# Reading a minibinder's interface with a Leptospira protein

The starting design is a 74-residue minibinder that lies strand to strand against its target, an oxygen tolerance domain protein from Leptospira interrogans.

Target sequence: MNRFWTILFLFWIGSLSAEETKFYITRNTFPLGEESYAVFELDMNSRFLIPQKSYSNSDVSISYAGSEENTTIVNFQVFRKRLLKFRIQASKQGVFTLPTLSIEVNGKTFSPPPLKIQVLEKSKVAKRGRGTFFDRFFVLKKKPYPKTQI

Starting binder: NEEEEEKRIVAVNFFRPEGKNVYPVYLEYAGGEQAFLLRIGADITEEEKVRIAERLKESYQKYGLEPPPEAPAQ

Predicted structure:
């Protein structure tokens, strides 16, 4: 009897202690005139603040675009996260380092290392044409977190 | 091979933008790409999400279905 409840309690505590904030960019490479997103993934129970909703650096602008709830199902297992989304836009072709973004999570500042983006020449396909079915199919693309194992 | 591994479906994602009453639903592939499938009403339970997700994964993985195109509203 006690051993079963002890096991459940330990799993519950372990789950709570595994919380972490993650950061990624949905598209590291995209044509001029299109956009990408910088995303902060939070635990659903985390408190957060967005102290600065706009950032700019040379030819890159970033603006807060809102939050979403994500439910991920993996082999009958349920994972829930809150996503804070920032829209990334560029005014010219090139390789740029993003401004350093910052949020507050559970009273602490979280600022990921700045990442680079590559903005290609404007697509010859009209942007409204690229707003067709195929763009909708690949609107969200999680990139693995390279070198996040600091 | 790498192309087959990148096409393996590893997850189904439900997103709910704050203040919306629908969930867009996506397949997630091992290569990190996601494909939009459909929108579902936001009043489904967690158990319904699991059931729907596992059914979708089975259908698209086992039968090699392609995600449907989404036509713009006219």
């Amino acid at each position: 009897m006690n051993r079963f409840w002890t096991i459940l309690f330990l799993f519950w505590i372990g789950s709570l202690s595994a919380e972490e904030t993650k950061f990624y960019i949905t598209r590291n490479t995209f044509p001029l005139g299109e956009e990408s997103y910088a995303v902060f993934e939070l635990d659903m129970n985390s408190r957060f603040l967005i102290p600065q909703k706009s950032y700019s650096n040379s030819d890159v602008s970033i603006s807060y675009a809102g939050s979403e709830e994500n439910t991920t199902i993996v082999n009958f297992q349920v994972f829930r996260k809150r996503l804070l989304k920032f829209r990334i836009q560029a005014s010219k072709q090139g390789v740029f380092t993003l401004p350093t973004l910052s949020i507050e999570v559970n009273g602490k500042t979280f600022s990921p290392p700045p990442l680079k983006i590559q903005v290609l020449e404007k697509s010859k396909v009209a942007k409204r044409g690229r707003g067709t079915f195929f763009d909708r199919f690949f609107v969200l693309k999680k990139k693995p977190y390279p070198k996040t194992q600091i | 091979n790498e192309e087959e591994e990148e096409k393996r479906i590893v997850a189904v994602n439900f997103f709910r933008p704050e203040g919306k009453n629908v969930y867009p639903v996506y397949l997630e592939y091992a290569g990190g790409e996601q494909a939009f499938l459909l929108r579902i009403g936001a009043d489904i339970t967690e158990e319904e999400k699991v059931r729907i997700a596992e059914r979708l994964k089975e259908s698209y993985q086992k039968y090699g279905l392609e995600p449907p195109p989404e036509a713009p509203a006219q």

All structures and binding effects here are predicted, and none is measured.

The binder's first strand and following loop pair with the target's Ser67–Ile73 through backbone hydrogen bonds from Val12, Phe14, Arg16 and Glu18. Its second helix rests on the target's Thr71, Ile73, Asn75 and Phe76. Each step mutates the binder, beginning from the best design so far, the incumbent.

## Step 1

Problem: Would you expect A53L and E70I to destabilise the complex?

Solution: Yes, the predicted destabilisation is severe, leaving no reliable pose. Helical Ala53 sits against the target's Ile73, where leucine may not fit. Isoleucine also cannot keep Glu70's salt bridge to the target's Arg136.

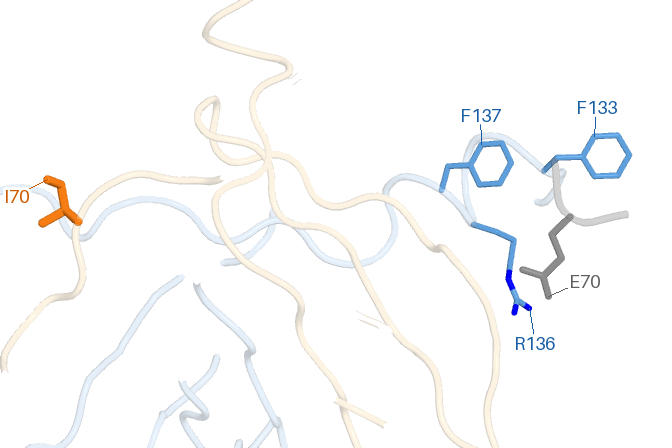
E70I near the target's Phe133, Arg136 and Phe137, with old side chains gray, new ones orange and target residues blue. Each close-up shows one of several predicted models, with close polar atoms joined by dashes; the discussion ignores those that don't recur across predictions.

## Step 2

Problem: Are A11Q and E28L an improvement or a regression?

Solution: A large predicted regression, with no dependable placement. Ala11 grazes the target's Thr72–Val74, and Glu28 its Lys142. Glutamine might crowd the paired strands, while leucine removes a charge near that lysine.

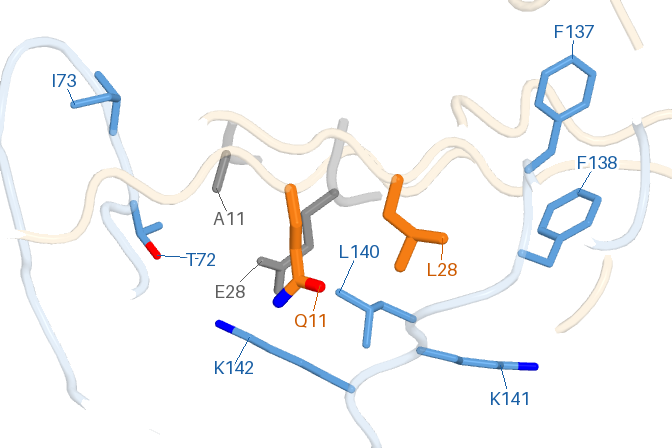
A11Q and E28L with the target's Thr72, Ile73 and Lys142.

## Step 3

Problem: Do V12A and E28R weaken or strengthen the association?

Solution: They weaken it sharply in the prediction, and docking becomes uncertain. Val12 bonds to the target's Ile73 through its backbone, but alanine favors strands less. Arginine may also repel the target's Lys142.

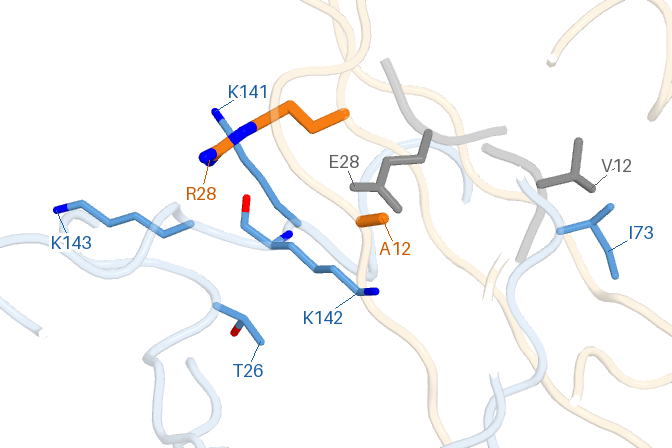
V12A and E28R with the target's Ile73 and Lys142.

## Step 4

Problem: Does the P17A, P68F variant hold on more tightly?

Solution: Seemingly not; its modelled grip loosens greatly and no convincing pose remains. Pro17 only brushes the target's Ser67 and Glu68, and Pro68 has no lasting contact. Lost backbone rigidity is one possible cause.

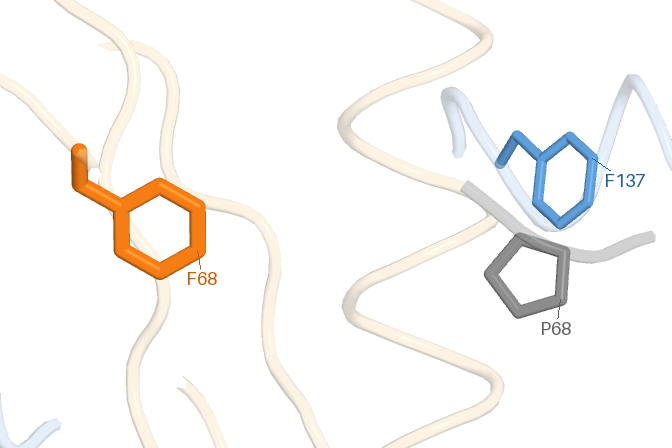
P68F near the target's Phe137.

## Step 5

Problem: Would E28D, G32K and K57I tighten or loosen the grip?

Solution: Loosen it drastically, the prediction says, with no trustworthy pose. Isoleucine cannot reproduce Lys57's hydrogen bond to the target's Asn75. Near the target's Lys142, the other mutations shorten an acid and add a potentially repulsive charge.

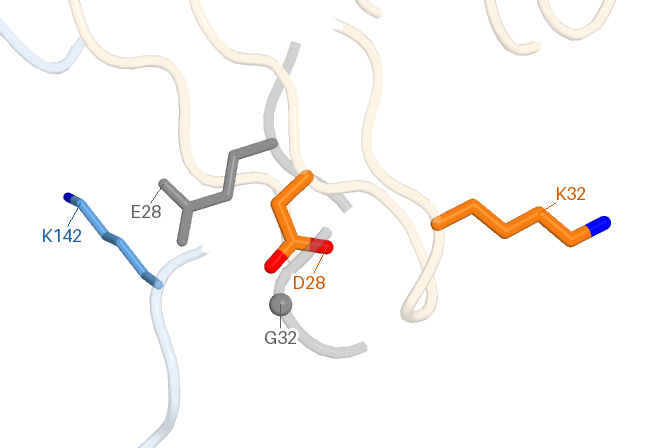
E28D and G32K near the target's Lys142.

## Step 6

Problem: Is the F14Y, R16L, E18M variant worse at binding?

Solution: Yes, it is predicted to be far worse, and cannot be placed reliably. All three positions pair with the target's strand. Tyrosine adds a hydroxyl where Phe14 meets the target's hydrophobic Ile73, and methionine lacks the carboxylate with which Glu18 can bond to its Ser67.

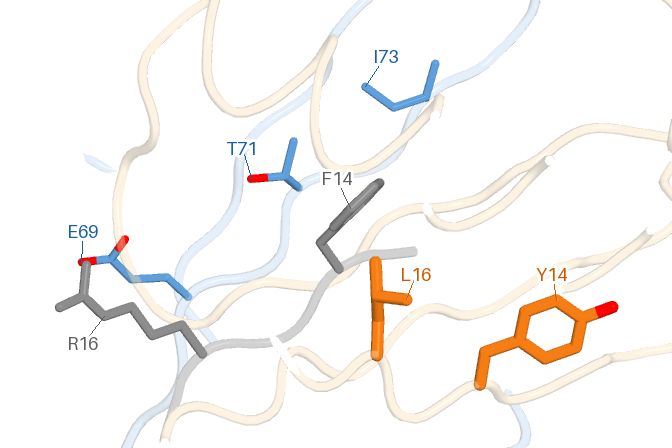
F14Y and R16L with the target's Glu69, Thr71 and Ile73.

## Step 7

Problem: Would you expect V12K, E33A and E54S to destabilise the complex?

Solution: Yes, the modelled complex suffers badly and its geometry is unresolved. Glu54 lies against the target's Asn75 and Phe76 and bonds to their backbone, probably beyond serine's reach. Lysine also brings charge into the paired strand; Glu33 has no stable contact to lose.

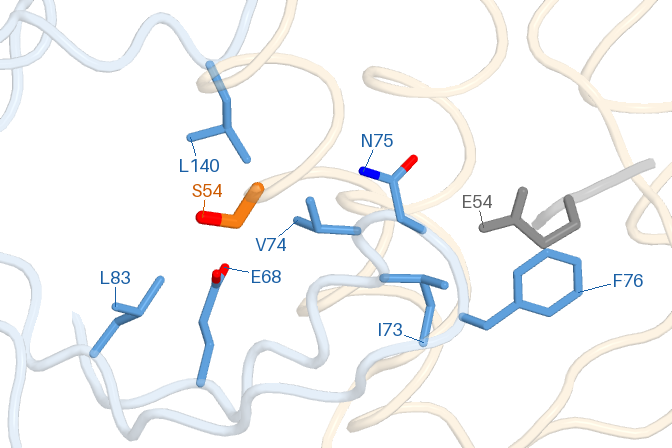
E54S with the target's Asn75 and Phe76.

## Step 8

Problem: Are V12I and R16P an improvement or a regression?

Solution: A steep predicted regression, without a credible pose. V12I is conservative, so suspicion falls on proline, which lacks the amide hydrogen that Arg16 can offer when pairing with the target's Glu69.

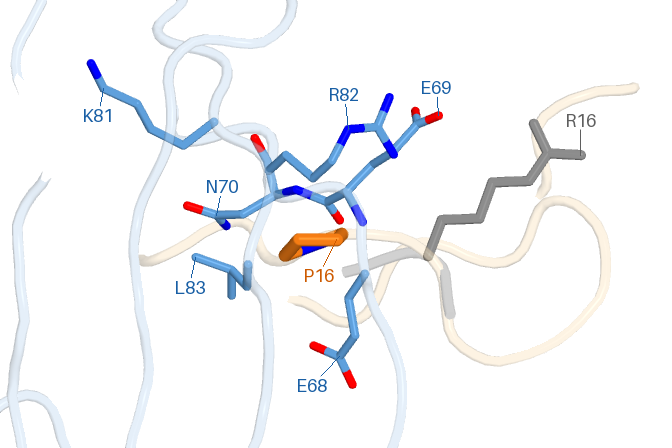
R16P with the target's Glu68, Glu69 and Asn70.

## Step 9

Problem: Do P24T, L38M and L56A weaken or strengthen the association?

Solution: They strengthen the predicted association, and this variant becomes the incumbent. None of these positions steadily touches the target, before or after. Elsewhere, Arg16 gains a salt bridge to the target's Glu69 and Val50 meets its Ile73, while Asn13 stops packing against its Thr72. The binder's fold may be settling differently, though no single mutation can take the credit.

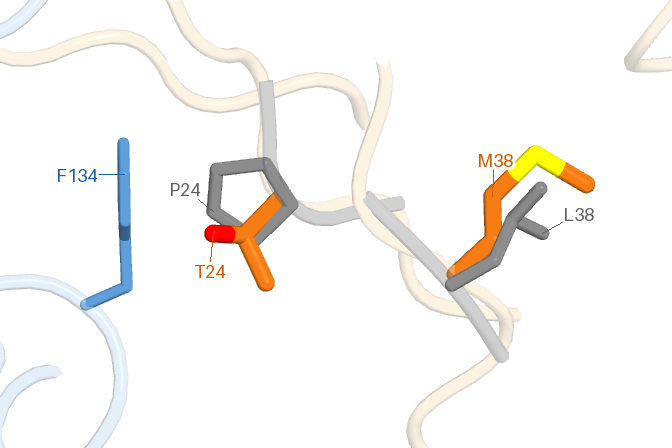
P24T and L38M with the target's Phe134.

## Step 10

Problem: Does the N1S, F15Y, T24A variant hold on more tightly?

Solution: Seemingly not; its predicted grip stays similar, so the incumbent stands. Phe15 touches the target's Glu68, Asn70, Leu83 and Phe137; in a shifted pose, tyrosine keeps only Asn70 and Leu83. Positions 1 and 24 stay out of regular contact.

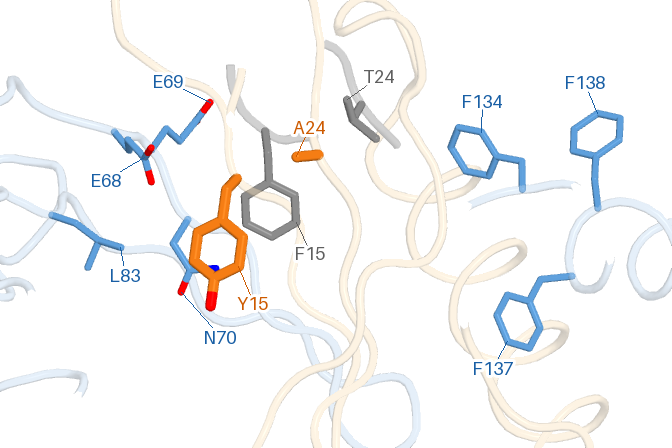
F15Y and T24A with the target's Asn70, Leu83 and Phe137.

## Step 11

Problem: Would K7F and T24I tighten or loosen the grip?

Solution: Loosen it greatly in the model, leaving the pose in doubt. Both add hydrophobic side chains, but neither Lys7 nor Thr24 consistently touches the target, so contacts offer no explanation.

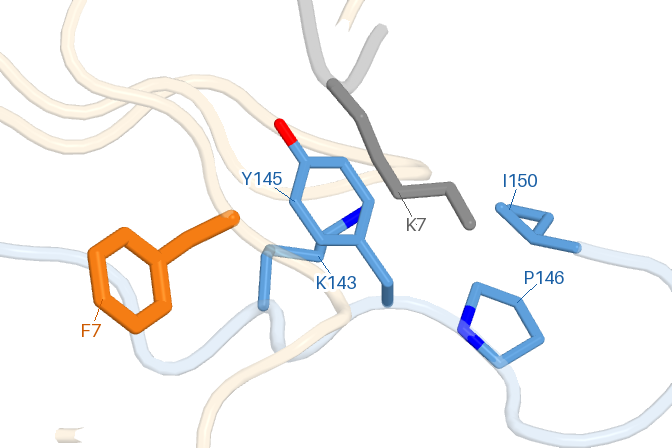
K7F with the target's Tyr145, Pro146 and Ile150.

## Step 12

Problem: Is the K7G, P17G, V22K variant worse at binding?

Solution: Yes, it is predicted to be worse. Gly17 still skims the target's Ser67 and Glu68, and the other sites remain uninvolved. The pose moves, and Lys49 gains contacts with the target's Thr71 and Ile73. Glycine's flexibility may outweigh those gains.

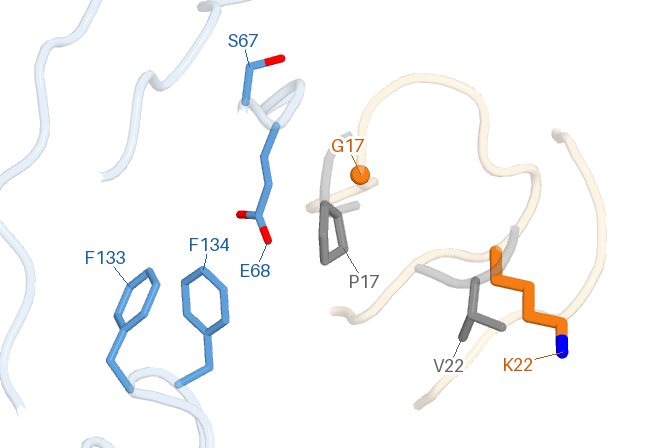
P17G and V22K with the target's Ser67, Glu68 and Phe134.

## Step 13

Problem: Would you expect K7F, V22Y and Q74H to destabilise the complex?

Solution: Yes, heavily, with no clear pose predicted. None of the replaced residues holds a steady contact, leaving the cause obscure. K7F recurs from step 11, but again has company.

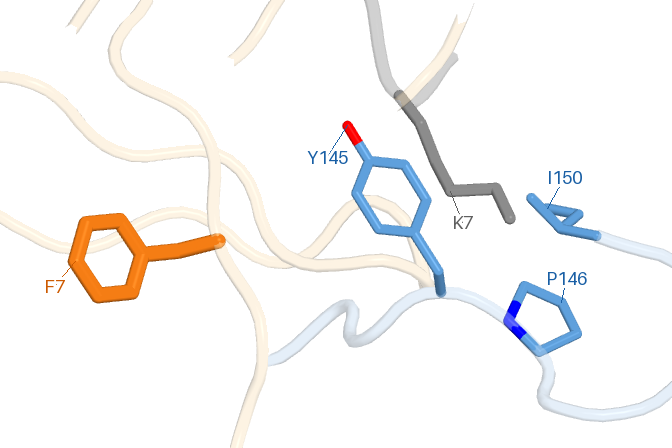
K7F near the target's Tyr145, Pro146 and Ile150.

## Step 14

Problem: Are V10G, N13E and E70S an improvement or a regression?

Solution: A predicted regression. Glu13 trades Asn13's hydrogen bond to the target's Thr72 for packing there and a bond to its Asn70. As the pose shifts, Phe14 loses its bond to that Asn70, and Lys49 leaves the target's Thr71. Glycine gives up Val10's light contact and may loosen the strand; the binder's Glu70 is already disengaged.

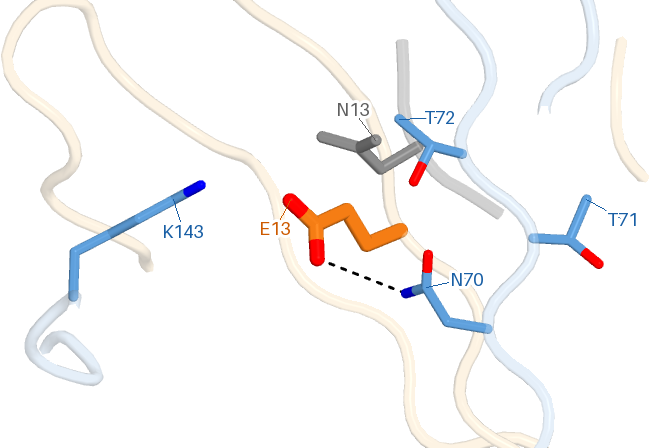
N13E with the target's Asn70, Thr71 and Thr72.

## Step 15

Problem: Do R8Y and K49R weaken or strengthen the association?

Solution: Neither, in the prediction, and the incumbent stays. Lys49 rests on the target's Thr71, whereas Arg49 approaches its like-charged Arg80. In the altered pose, Glu46 and Glu54 gain contacts with the target's Val78 and Asn75, perhaps compensating. Position 8 remains unengaged.

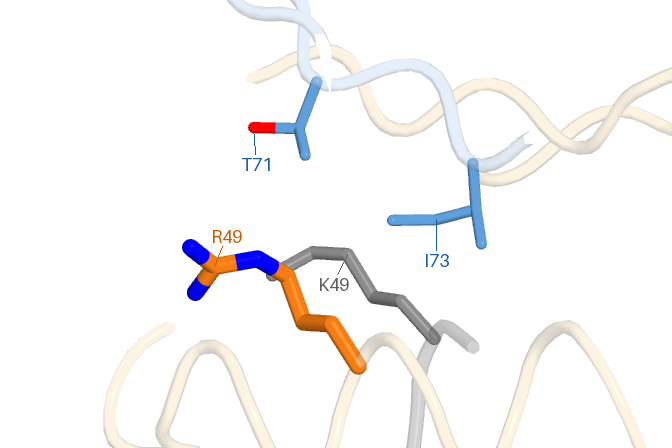
K49R with the target's Thr71 and Ile73.

## Step 16

Problem: Does the N13S, F14V variant hold on more tightly?

Solution: Seemingly not; its computed grip loosens greatly. Ser13 keeps the hydrogen bond to the target's Thr72. Val14 still pairs with its Thr71 but loses Asn70 and Ile73. As the binder shifts, Val50 also leaves that isoleucine, and Lys49 bonds to the target's Thr71. Valine seems too small to replace the ring.

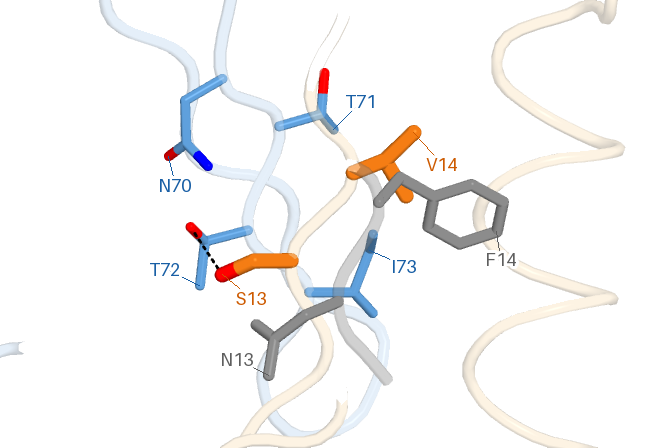
F14V and N13S with the target's Asn70, Thr72 and Ile73.

## Step 17

Problem: Would F14M and R16S tighten or loosen the grip?

Solution: Loosen it sharply, with no secure pose in the prediction. Flexible methionine may cover the target's Ile73 less well than phenylalanine, and serine cannot form Arg16's salt bridge to its Glu69.

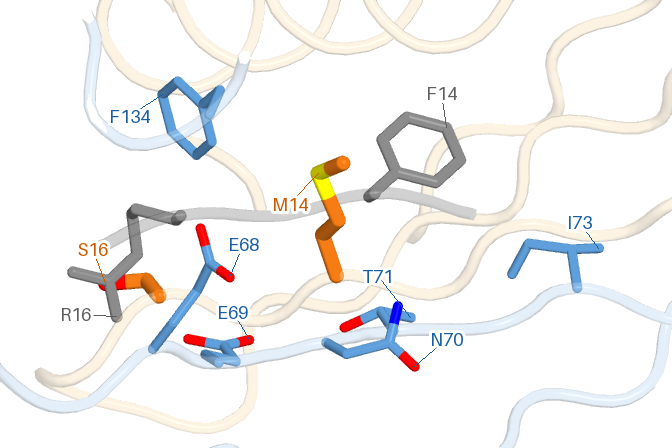
F14M and R16S with the target's Glu69 and Ile73.

## Step 18

Problem: Is the F15Y, S59I variant worse at binding?

Solution: No, it is predicted to be better and becomes the incumbent. Tyr15 again keeps only the target's Asn70 and Leu83, while position 59 stays off the interface. The pose adjusts: Asn13 bonds to the target's Asn70, Glu33 meets its Val139 and Glu46 its Val78. Since step 10 includes F15Y without a gain, Ile59 may matter, but neither mutation is tested alone.

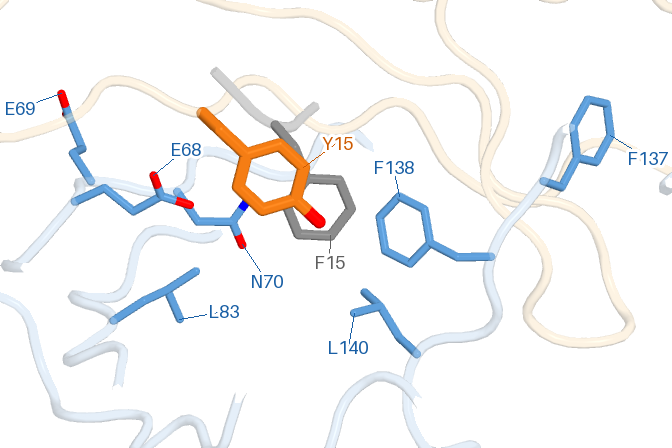
F15Y with the target's Asn70, Leu83 and Phe137.

## Step 19

Problem: Would you expect Y15R, E54A and P69D to destabilise the complex?

Solution: Yes, the predicted loss is large. Arg15 bonds to the target's Asn70 but abandons its Leu83. Ala54 loses the bonds to the target's Asn75–Phe76 backbone, scarcely reaching Phe76; position 69 stays uninvolved. The binder moves, bringing Lys49 onto the target's Ile73, but Phe14 loses its Asn70 bond and Tyr29 and Glu33 leave the target's Phe134. Both the ring and the acid plausibly serve as anchors.

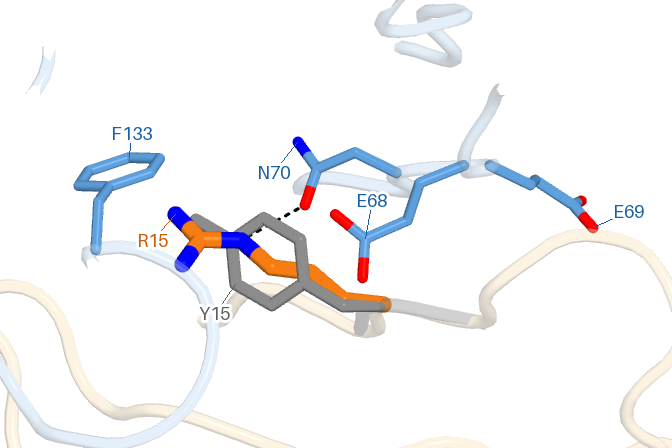
Y15R with the target's Glu68, Glu69 and Asn70.

## What the target wants

The best design comes from step 18 and carries F15Y, P24T, L38M, L56A and S59I. Its interface is modelled with confidence, and its predicted binding far exceeds the starting design's.

Final binder: NEEEEEKRIVAVNFYRPEGKNVYTVYLEYAGGEQAFLMRIGADITEEEKVRIAERAKEIYQKYGLEPPPEAPAQ

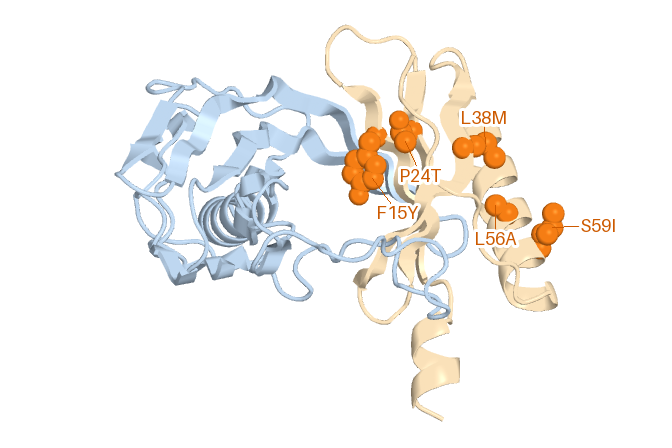
The final complex, with the target pale blue, the binder pale orange and side chains differing from the start as orange spheres.

The predictions favor an intact binder strand along the target's Ser67–Ile73. It carries strand-friendly Val12, hydrogen-bonding Asn13, Phe14 over the target's Ile73, an aromatic residue at 15 against its Leu83, and positively charged Arg16 opposite its Glu69.

On the helix, they favor hydrophobic Val50 and small Ala53 against the target's Ile73, with Glu54 and Lys57 bonding to its Asn75–Phe76 loop. The binder's Glu46 and Glu66 pair with the target's Arg80 and Arg136, while Tyr29 covers its Phe133 and Phe134.

Because mutations come in groups, these preferences are inferences. The predictions argue against proline at 16, glycine in the pairing strand, replacing Phe14 and shortening Glu54. Positions outside the interface also deserve care, since changing them can move predicted binding either way.